# A nanobody against a Phycisphaerales Ryr domain

The surface this nanobody covers is made of helices and neighbouring loops, with both hydrophobic and charged side chains exposed. It belongs to a ryanodine receptor Ryr domain-containing protein from Phycisphaerales, and the sequence may represent a single domain.

Target: MSRPRDVLPPDRLADAAEAALQAAVEFADHNNGAWVYPAALMGTPDQPDCLAPYTKWEIEQACEFLVRLGYIEKRAA

Starting nanobody: QVQLQESGGGLVQAGGSLRLSCAVSGSSLKLVLVDWYRQAPGKQRELVASLALKRFTRYADSVKGRFTITRDNAKNTVYLQMNSLKPEDTAVYYCHATFLADDEENTILDYWGQGTQVTVSS

Predicted complex (target, then binder):
């Protein structure tokens, strides 16, 4: 089975989105409720462990998906 | 093809409880978001509760601590447990389900239920 390189399987995308939201929650818990766009945590010293199974690209896809759902806001340009 | 059937509405005294159900049928797509909305006469439709993915919930401030959204995957049903009901909760309640298609664009598809009336008398 062949899938375009920039399209995640639905279950993987949903799992990455779950991890992205968990990372934002953990960040808020340690930062007085401050919001973070989860992809911004990738590759930083503060990256939560729940993001470890995913590449930055996968978490970027997950965040864009969450934006399309209307569940989180777009990152400011 | 996808059908959302709401049930569990009715007339209840203030302080009482109701459980709304949203039964999902006709889809093999991945359910990624379920919302409950309500609309009272003369008011705009408002979000009441949201369940994203497996466990991420959000609630309108006016219902926090009184309403709980849950999901039973075995029954393909989402519930809204409404406790400590107030006359201000009187509205038509709608479920709104969002699915992720298995395609080359990760298409999002959404569907609305028909609504179920909740009336809370003083």
């Amino acid at each position: 089975m062949s899938r375009p390189r920039d399209v995640l399987p639905p279950d993987r995308l949903a799992d990455a989105a779950e991890a992205a939201l968990q990372a934002a929650v953990e960040f808020a818990d340690h930062n007085n409720g401050a919001w973070v766009y989860p992809a911004a945590l990738m590759g930083t010293p503060d990256q939560p462990d729940c993001l470890a199974p995913y590449t930055k690209w996968e978490i970027e896809q997950a965040c864009e998906f969450l934006v399309r759902l209307g569940y989180i806001e777009k990152r400011a340009a | 093809q996808v059908q959302l059937q709401e049930s569990g509405g009715g007339l209840v005294q203030a302080g009482g409880s109701l459980r709304l159900s949203c039964a999902v049928s006709g889809s093999s797509l991945k359910l990624v978001l379920v919302d409950w909305y309500r609309q009272a006469p003369g008011k705009q439709r408002e979000l009441v509760a949201s369940l994203a993915l497996k466990r991420f919930t959000r609630y309108a401030d006016s219902v926090k601590g009184r309403f709980t959204i849950t999901r039973d995957n075995a029954k393909n049903t989402v519930y809204l447990q409404m406790n400590s009901l107030k006359p201000e909760d009187t509205a038509v309640y709608y479920c709104h389900a969002t699915f992720l298609a298995d395609d080359e664009e990760n298409t999002i598809l959404d569907y609305w239920g028909q609504g179920t009336q909740v009336t809370v008398s003083s």

All the structures and binding outcomes here come from computation, and none has been measured. Residues are numbered sequentially along each chain, without an antibody numbering scheme. Substitutions are always in the binder, whose binding loops are CDR1, CDR2 and CDR3. Each variant is built on, and compared with, the best design so far, initially the starting nanobody.

## CDR2, CDR3 and the target's N-terminal stretch

Does Arg55Asn + Asn106Asp increase predicted binding, decrease it or leave it unchanged? It decreases it. In CDR2, Arg55 forms a salt bridge with target Glu18 and a hydrogen bond with target Gln22, whereas asparagine only hydrogen-bonds to Glu18. In CDR3, Asp106 loses the hydrogen bond to the backbone of target Leu8, plausibly because its side chain cannot donate one. Either change could be responsible.

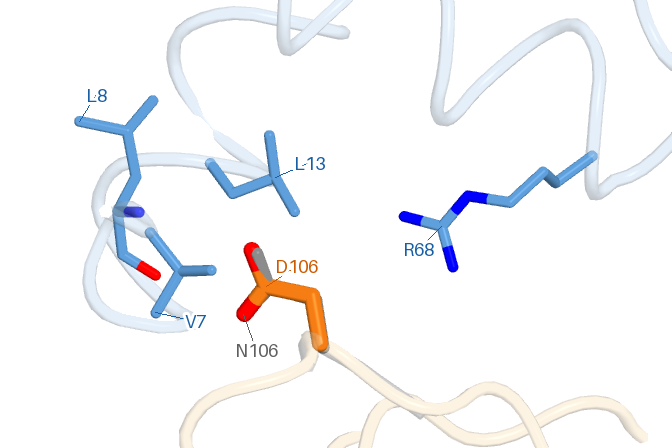
Asn106Asp beside target Val7, Leu8, Leu13 and Arg68, with the old side chain gray, the new one orange and target residues blue. Each close-up shows one of several predicted models, with close polar atoms joined by dashes; a bond that most other predictions lack is treated as absent in the text.

Would Asp103Glu + Glu105Tyr be expected to bind less well than the best design so far? Yes, less well. The backbone hydrogen bond between binder position 103 and target Arg3 disappears, and the tyrosine only brushes the target, so its bulk seems to offer little compensation.

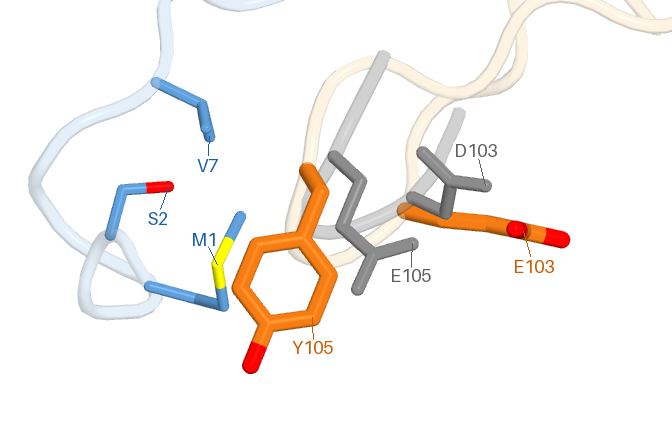
Asp103Glu + Glu105Tyr near target Met1, Ser2 and Val7.

## Around target Tyr71 and the helical face

What is the predicted effect of Arg58Val + Asp103Glu? Negative, and strongly so. Arg58 in CDR2 lies against target Tyr71 and hydrogen-bonds to its backbone, while the short valine hardly reaches it. Glu103 finds no lasting contact, and binder Lys30 stops packing against target Asp11. The drop exceeds that of the previous Glu103 variant, suggesting that the arginine matters.

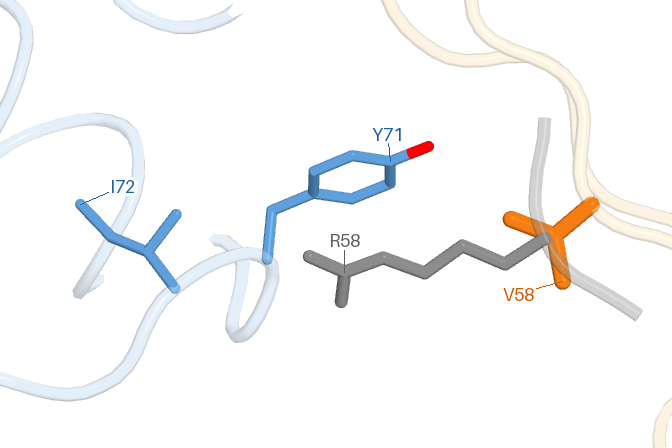
Arg58Val beside target Tyr71 and Ile72.

Is it true that Ser50Asp + Phe56Trp strengthens predicted binding? No, it is essentially unchanged. Asp50 gains a hydrogen bond to target Tyr71. Trp56 keeps the phenylalanine's packing against target Glu18, Leu21, Gln22 and Tyr71, reaches Val25 and hydrogen-bonds to Glu18. However, binder Val32 and Ile108 lose their packing on target Leu69, which may cancel the gains.

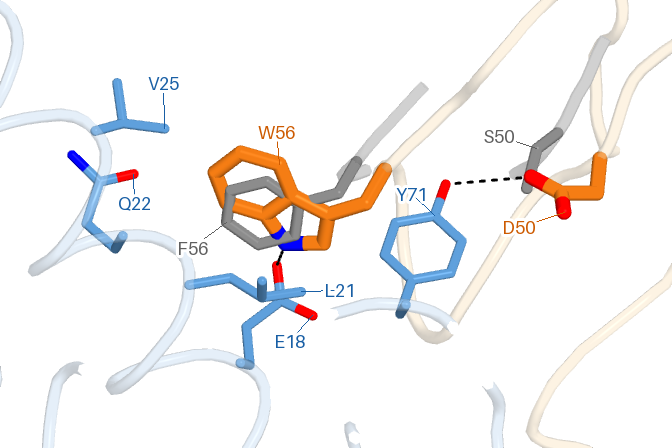
Ser50Asp + Phe56Trp with target Glu18, Leu21, Gln22, Val25 and Tyr71.

Would Val32His + Leu53Asn bind any differently in the model? Yes, far more weakly, and no reliable binding arrangement emerges. Val32 in CDR1 normally rests on target Phe65 and Leu69, and Leu53 in CDR2 on target Ala14, Ala17 and Glu18. Both substitutions bring polar groups to largely nonpolar spots, where shedding water is probably costly.

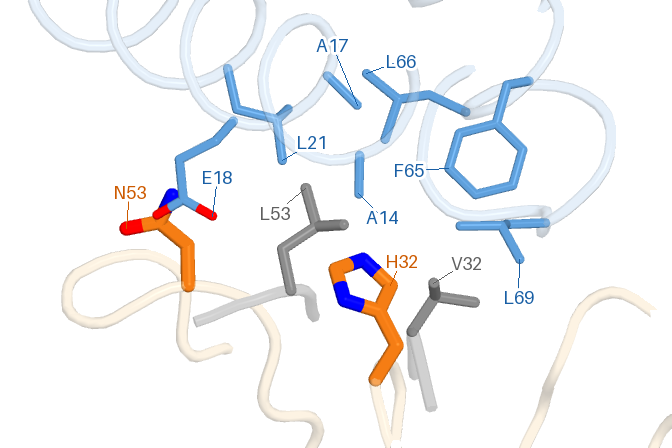
Val32His + Leu53Asn laid onto the earlier design's pose, near target Ala14, Ala17, Glu18, Phe65 and Leu69.

How does Arg55Thr + Glu104Met change predicted affinity? It probably leaves it unchanged. Thr55 replaces the salt bridge to target Glu18 with a hydrogen bond, and Met104 in CDR3 picks up packing against target Met1 and Pro4. Either the salt bridge is dispensable or the new packing makes up for it.

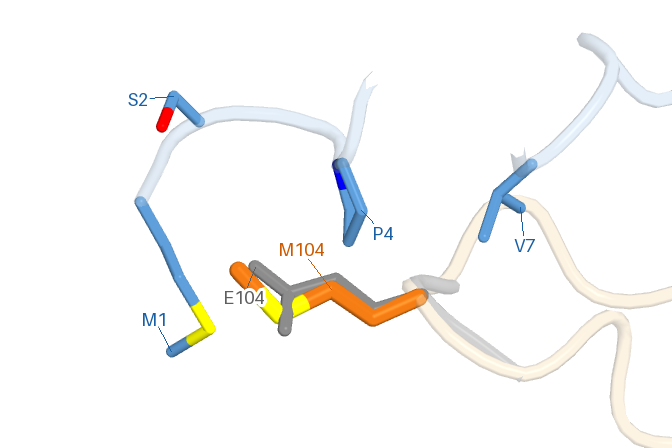
Arg55Thr is not shown in this view of Glu104Met with target Met1, Ser2, Pro4 and Val7.

With Leu53Lys + Thr98Tyr, does predicted binding rise, fall or hold steady? It falls sharply. Lys53 leaves the leucine's spot over target Ala14 and Ala17 to form a salt bridge with target Asp15. Tyr98 in CDR3 adds a hydrogen bond to the backbone of target Leu69 and reaches Tyr71, but binder Lys30, Val32 and Ala52 all lose packing contacts. The new polar bonds apparently cannot pay for the disturbed fit.

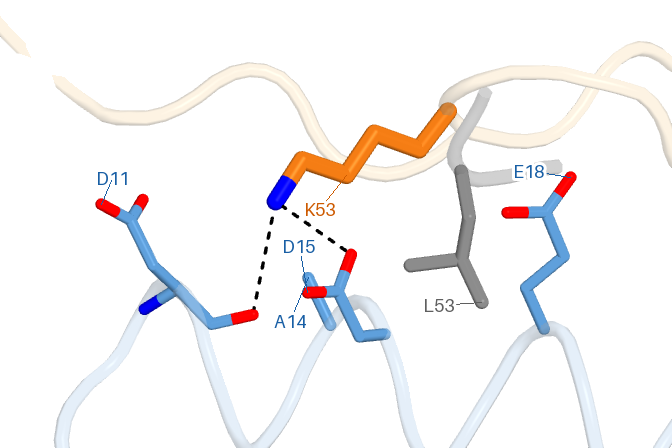
Leu53Lys with target Asp11, Ala14, Asp15 and Glu18, the old binder laid onto the new pose.

Is Phe56Thr + Thr57Trp predicted to bind less well than the best design so far? Yes, it is. Thr56 still touches target Leu21 and Tyr71 but gives up Glu18, Gln22 and the backbone hydrogen bond to Tyr71. Trp57 makes no stable contact, so an aromatic ring one position along does not appear to replace the one removed.

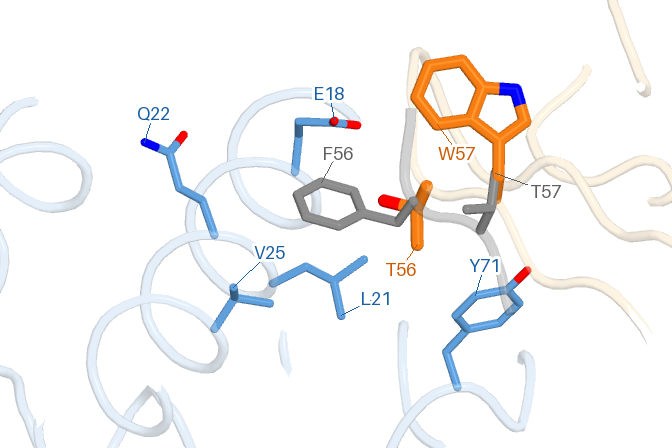
Phe56Thr + Thr57Trp near target Glu18, Leu21, Gln22, Val25 and Tyr71.

## The polar rim and the patch at target Phe65

What verdict describes the modelled effect of Lys54Leu + Glu104Asp? Neutral. Binder position 54 hydrogen-bonds to target Glu18 through its backbone, which leucine does just as lysine does, and its packing there also survives. Asp104 gains a salt bridge with target Arg5 without evident benefit, perhaps because water competes for charges at the interface's edge.

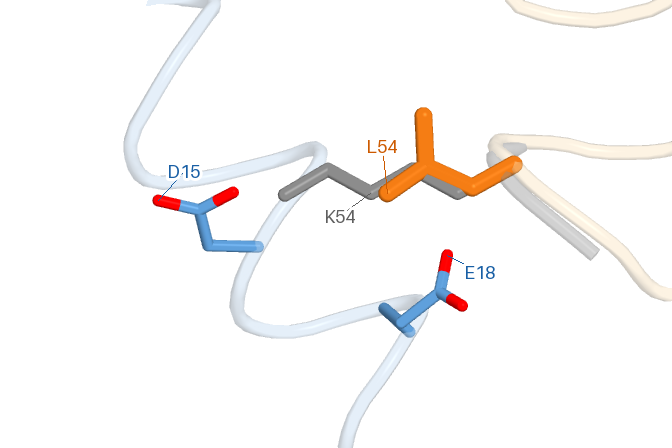
Lys54Leu beside target Asp15 and Glu18.

Would it be true to say that Asn106Phe + Ile108Gln improves predicted binding? No, binding gets weaker. Phe106 packs against target Leu8 and Leu13 but cannot keep the hydrogen bond to the Leu8 backbone. Gln108 in CDR3 stays against target Phe65, Arg68 and Leu69, and even hydrogen-bonds to the Phe65 backbone, yet its amide may suit this oily patch poorly. Binder Lys30, Val32 and Phe56 also lose some packing.

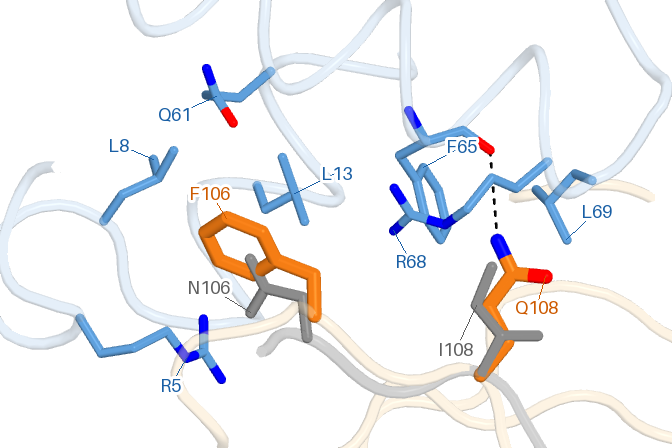
Asn106Phe + Ile108Gln among target Leu8, Leu13, Phe65, Arg68 and Leu69.

Does the model expect Val32Trp + Arg58Leu to bind any differently? Yes, much more weakly, with no dependable pose. Tryptophan may be too large for the valine's place against target Phe65 and Leu69, and a leucine side chain cannot make the arginine's hydrogen bond to target Tyr71. Without a trustworthy structure, both explanations remain tentative.

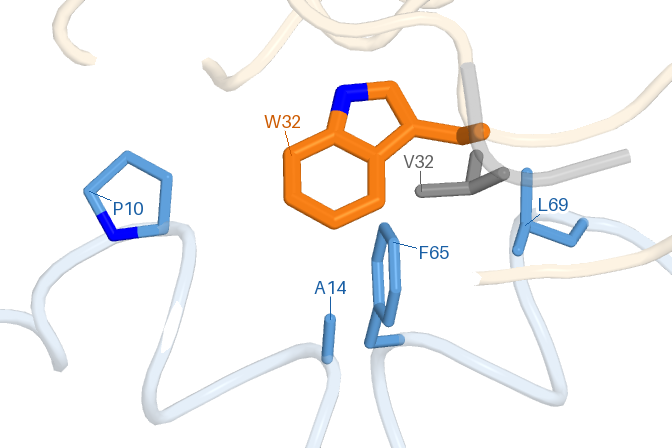
Val32Trp near target Pro10, Ala14, Phe65 and Leu69.

What does Val32Tyr + Leu100Gln do to computed affinity? It probably lowers it a great deal, and the binder's placement is again uncertain. Leu100 in CDR3 normally sits against target Pro10, Leu13 and Phe65, a hydrophobic group with little to offer glutamine. Histidine, tryptophan and tyrosine at binder position 32 have now fared alike, hinting at limited room, although each comes with another substitution.

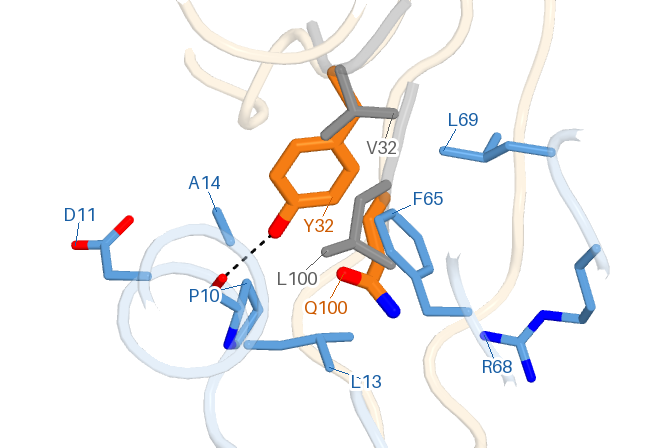
Val32Tyr + Leu100Gln near target Pro10, Leu13, Ala14, Phe65 and Leu69.

## CDR2 and its neighbouring loops

Should Phe56Leu + Glu104Leu be classed as raising, lowering or preserving predicted binding? As lowering it, by a wide margin. Of the phenylalanine's target partners, Leu56 keeps only Leu21. Leu104 merely grazes target Val7, as the glutamate does. Since other changes at binder position 104 appear tolerated, the lost ring is the likelier cause.

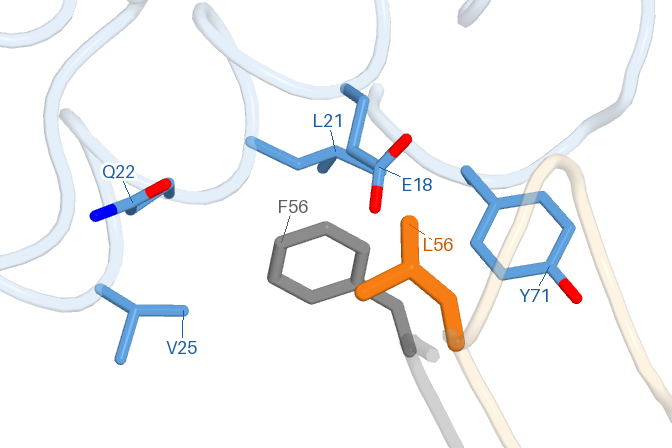
Phe56Leu with target Glu18, Leu21, Gln22, Val25 and Tyr71.

Would Leu53Val + Thr57Asp be modelled as a poorer binder than the best design so far? Yes, it would. The shorter Val53 still meets target Ala14 and Glu18 but no longer reaches Ala17, suggesting that length matters here as well as hydrophobicity. Asp57, like the threonine, scarcely contacts target Tyr71, though its added charge could also contribute.

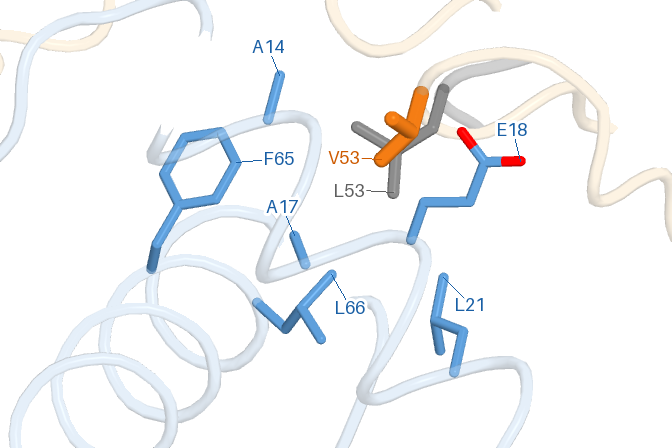
Leu53Val beside target Ala14, Ala17, Glu18 and Leu21.

Is the predicted effect of Leu33Tyr + Phe56Ile positive, negative or neutral? Strongly negative, leaving no credible pose to inspect. Leu33 in CDR1 normally packs against target Tyr71, where a bigger residue might cause crowding. Isoleucine also removes the flat ring at binder position 56, as threonine and leucine do in the earlier weakened variants.

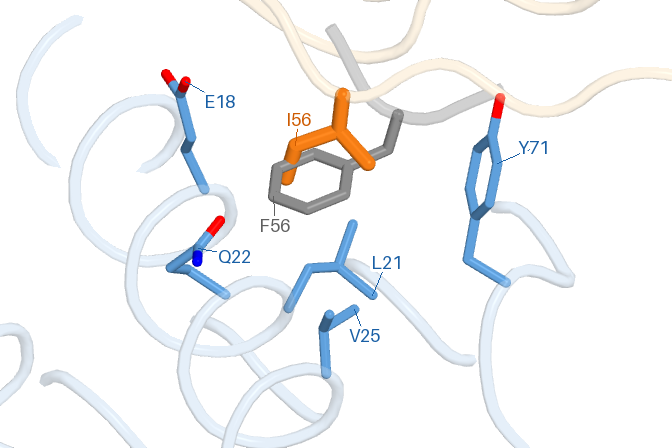
Phe56Ile near target Glu18, Leu21, Gln22, Val25 and Tyr71.

Is it true or false that Ala52Leu + Ile108Leu strengthens predicted binding? True, binding improves, and this variant becomes the best design so far, the first to displace the starting nanobody. Ala52 in CDR2 touches only target Tyr71, while leucine also reaches target Leu21, plausibly filling spare hydrophobic space. Leu108 keeps the isoleucine's partners. The gain comes despite some lost contacts, including the backbone hydrogen bond from binder Phe56 to target Tyr71.

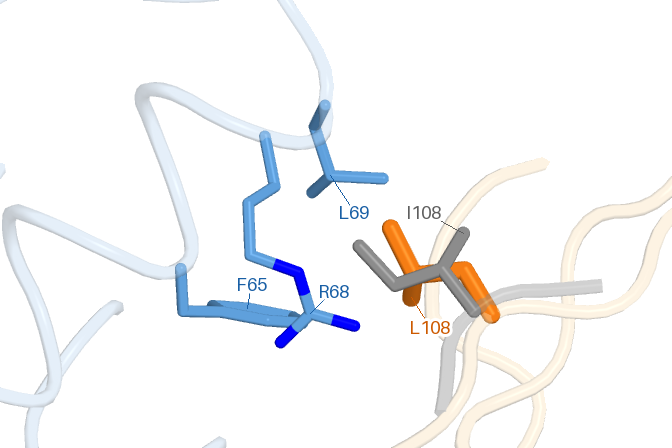
Ile108Leu against target Phe65, Arg68 and Leu69.

Would Glu105Asp + Leu108Ile, made on this new design, be expected to bind any differently? No, essentially no differently, so Leu108 stays. Either acid at binder position 105 only skims target Arg68, and either isomer at 108 packs against target Phe65, Arg68 and Leu69. Restoring isoleucine at no apparent cost suggests that Leu52 supplies the preceding gain.

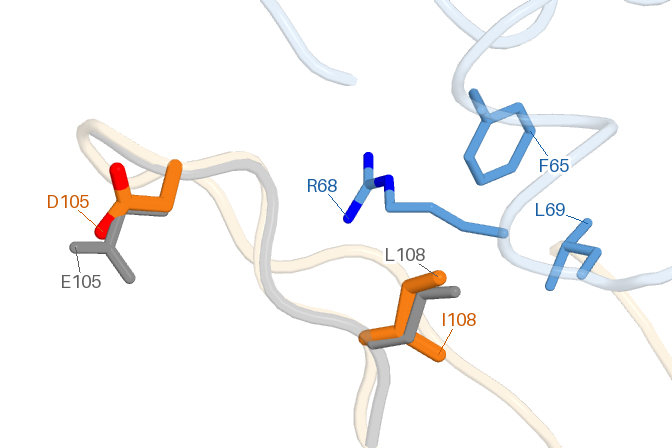
Glu105Asp + Leu108Ile near target Phe65, Arg68 and Leu69.

How does Leu52Phe + Asn106Gln alter predicted affinity? It probably raises it, and both substitutions are carried forward. Phe52 retains target Leu21 and Tyr71 and extends to Leu66 and Leu69, bridging hydrophobic residues from separate stretches of the chain. Gln106 keeps its packing on target Val7 and backbone hydrogen bond to Arg68, but lets go of Leu8 and Leu13. The ring is the more persuasive explanation, although neither change is tested alone.

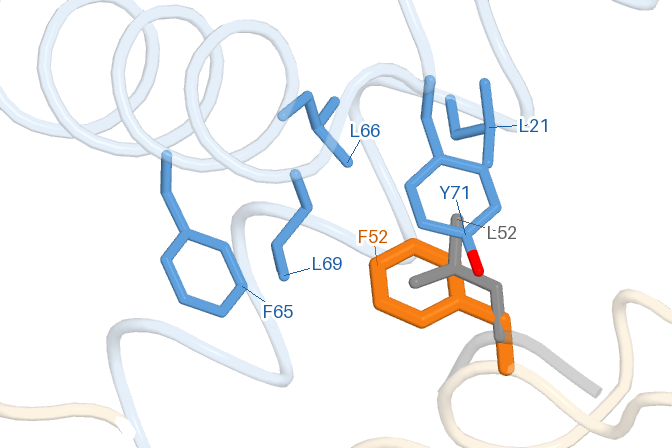
Leu52Phe among target Leu21, Phe65, Leu66, Leu69 and Tyr71.

## What this target wants from a binder

The best design overall carries Ala52Phe + Asn106Gln + Ile108Leu. It is predicted to bind far better than the starting nanobody, with a confidently modelled interface.

Final nanobody: QVQLQESGGGLVQAGGSLRLSCAVSGSSLKLVLVDWYRQAPGKQRELVASLFLKRFTRYADSVKGRFTITRDNAKNTVYLQMNSLKPEDTAVYYCHATFLADDEEQTLLDYWGQGTQVTVSS

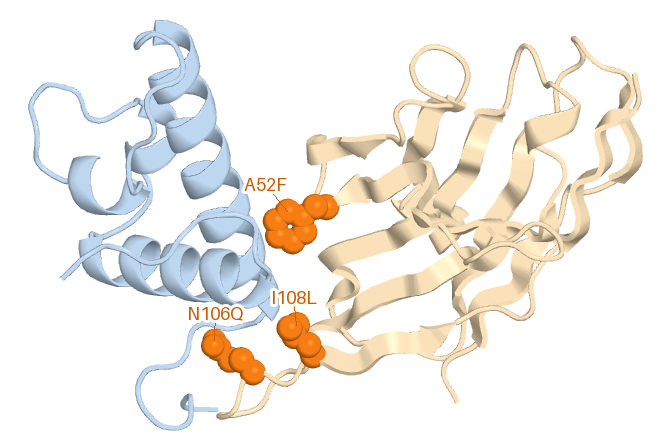
The final complex, with the target pale blue, the binder pale orange and side chains that differ from the start as orange spheres.

The predictions favor a well-fitted hydrophobic centre built around CDR2. Binder position 52 does best with a large nonpolar side chain, phenylalanine among those tried, reaching target Leu21, Leu66, Leu69 and Tyr71. Position 53 suits leucine over target Ala14 and Ala17, and position 56 suits an aromatic ring against target Glu18, Leu21 and Gln22. Around target Phe65 and Leu69, the favored binder residues are a small Val32, Leu100, and leucine or isoleucine at 108.

At the rim, binder Lys30 pairs with target Asp11, and Lys54 and Arg55 with target Asp15 and Glu18, though positions 54, 55 and 104 seem tolerant of change. Asparagine or glutamine appears suitable at 106. Binder Arg58 and Asp103 are prudent to keep because variants replacing them fare worse, even though neither is a prominent contact in the final model.

The predictions argue against bulky rings at binder position 32, polar or shorter residues at 53, nonaromatic residues at 56, and glutamine at 100 or 108. Because substitutions always come in pairs, these preferences are inferences. Across the variants, extra hydrogen bonds and salt bridges bring no predicted gain when the central packing suffers.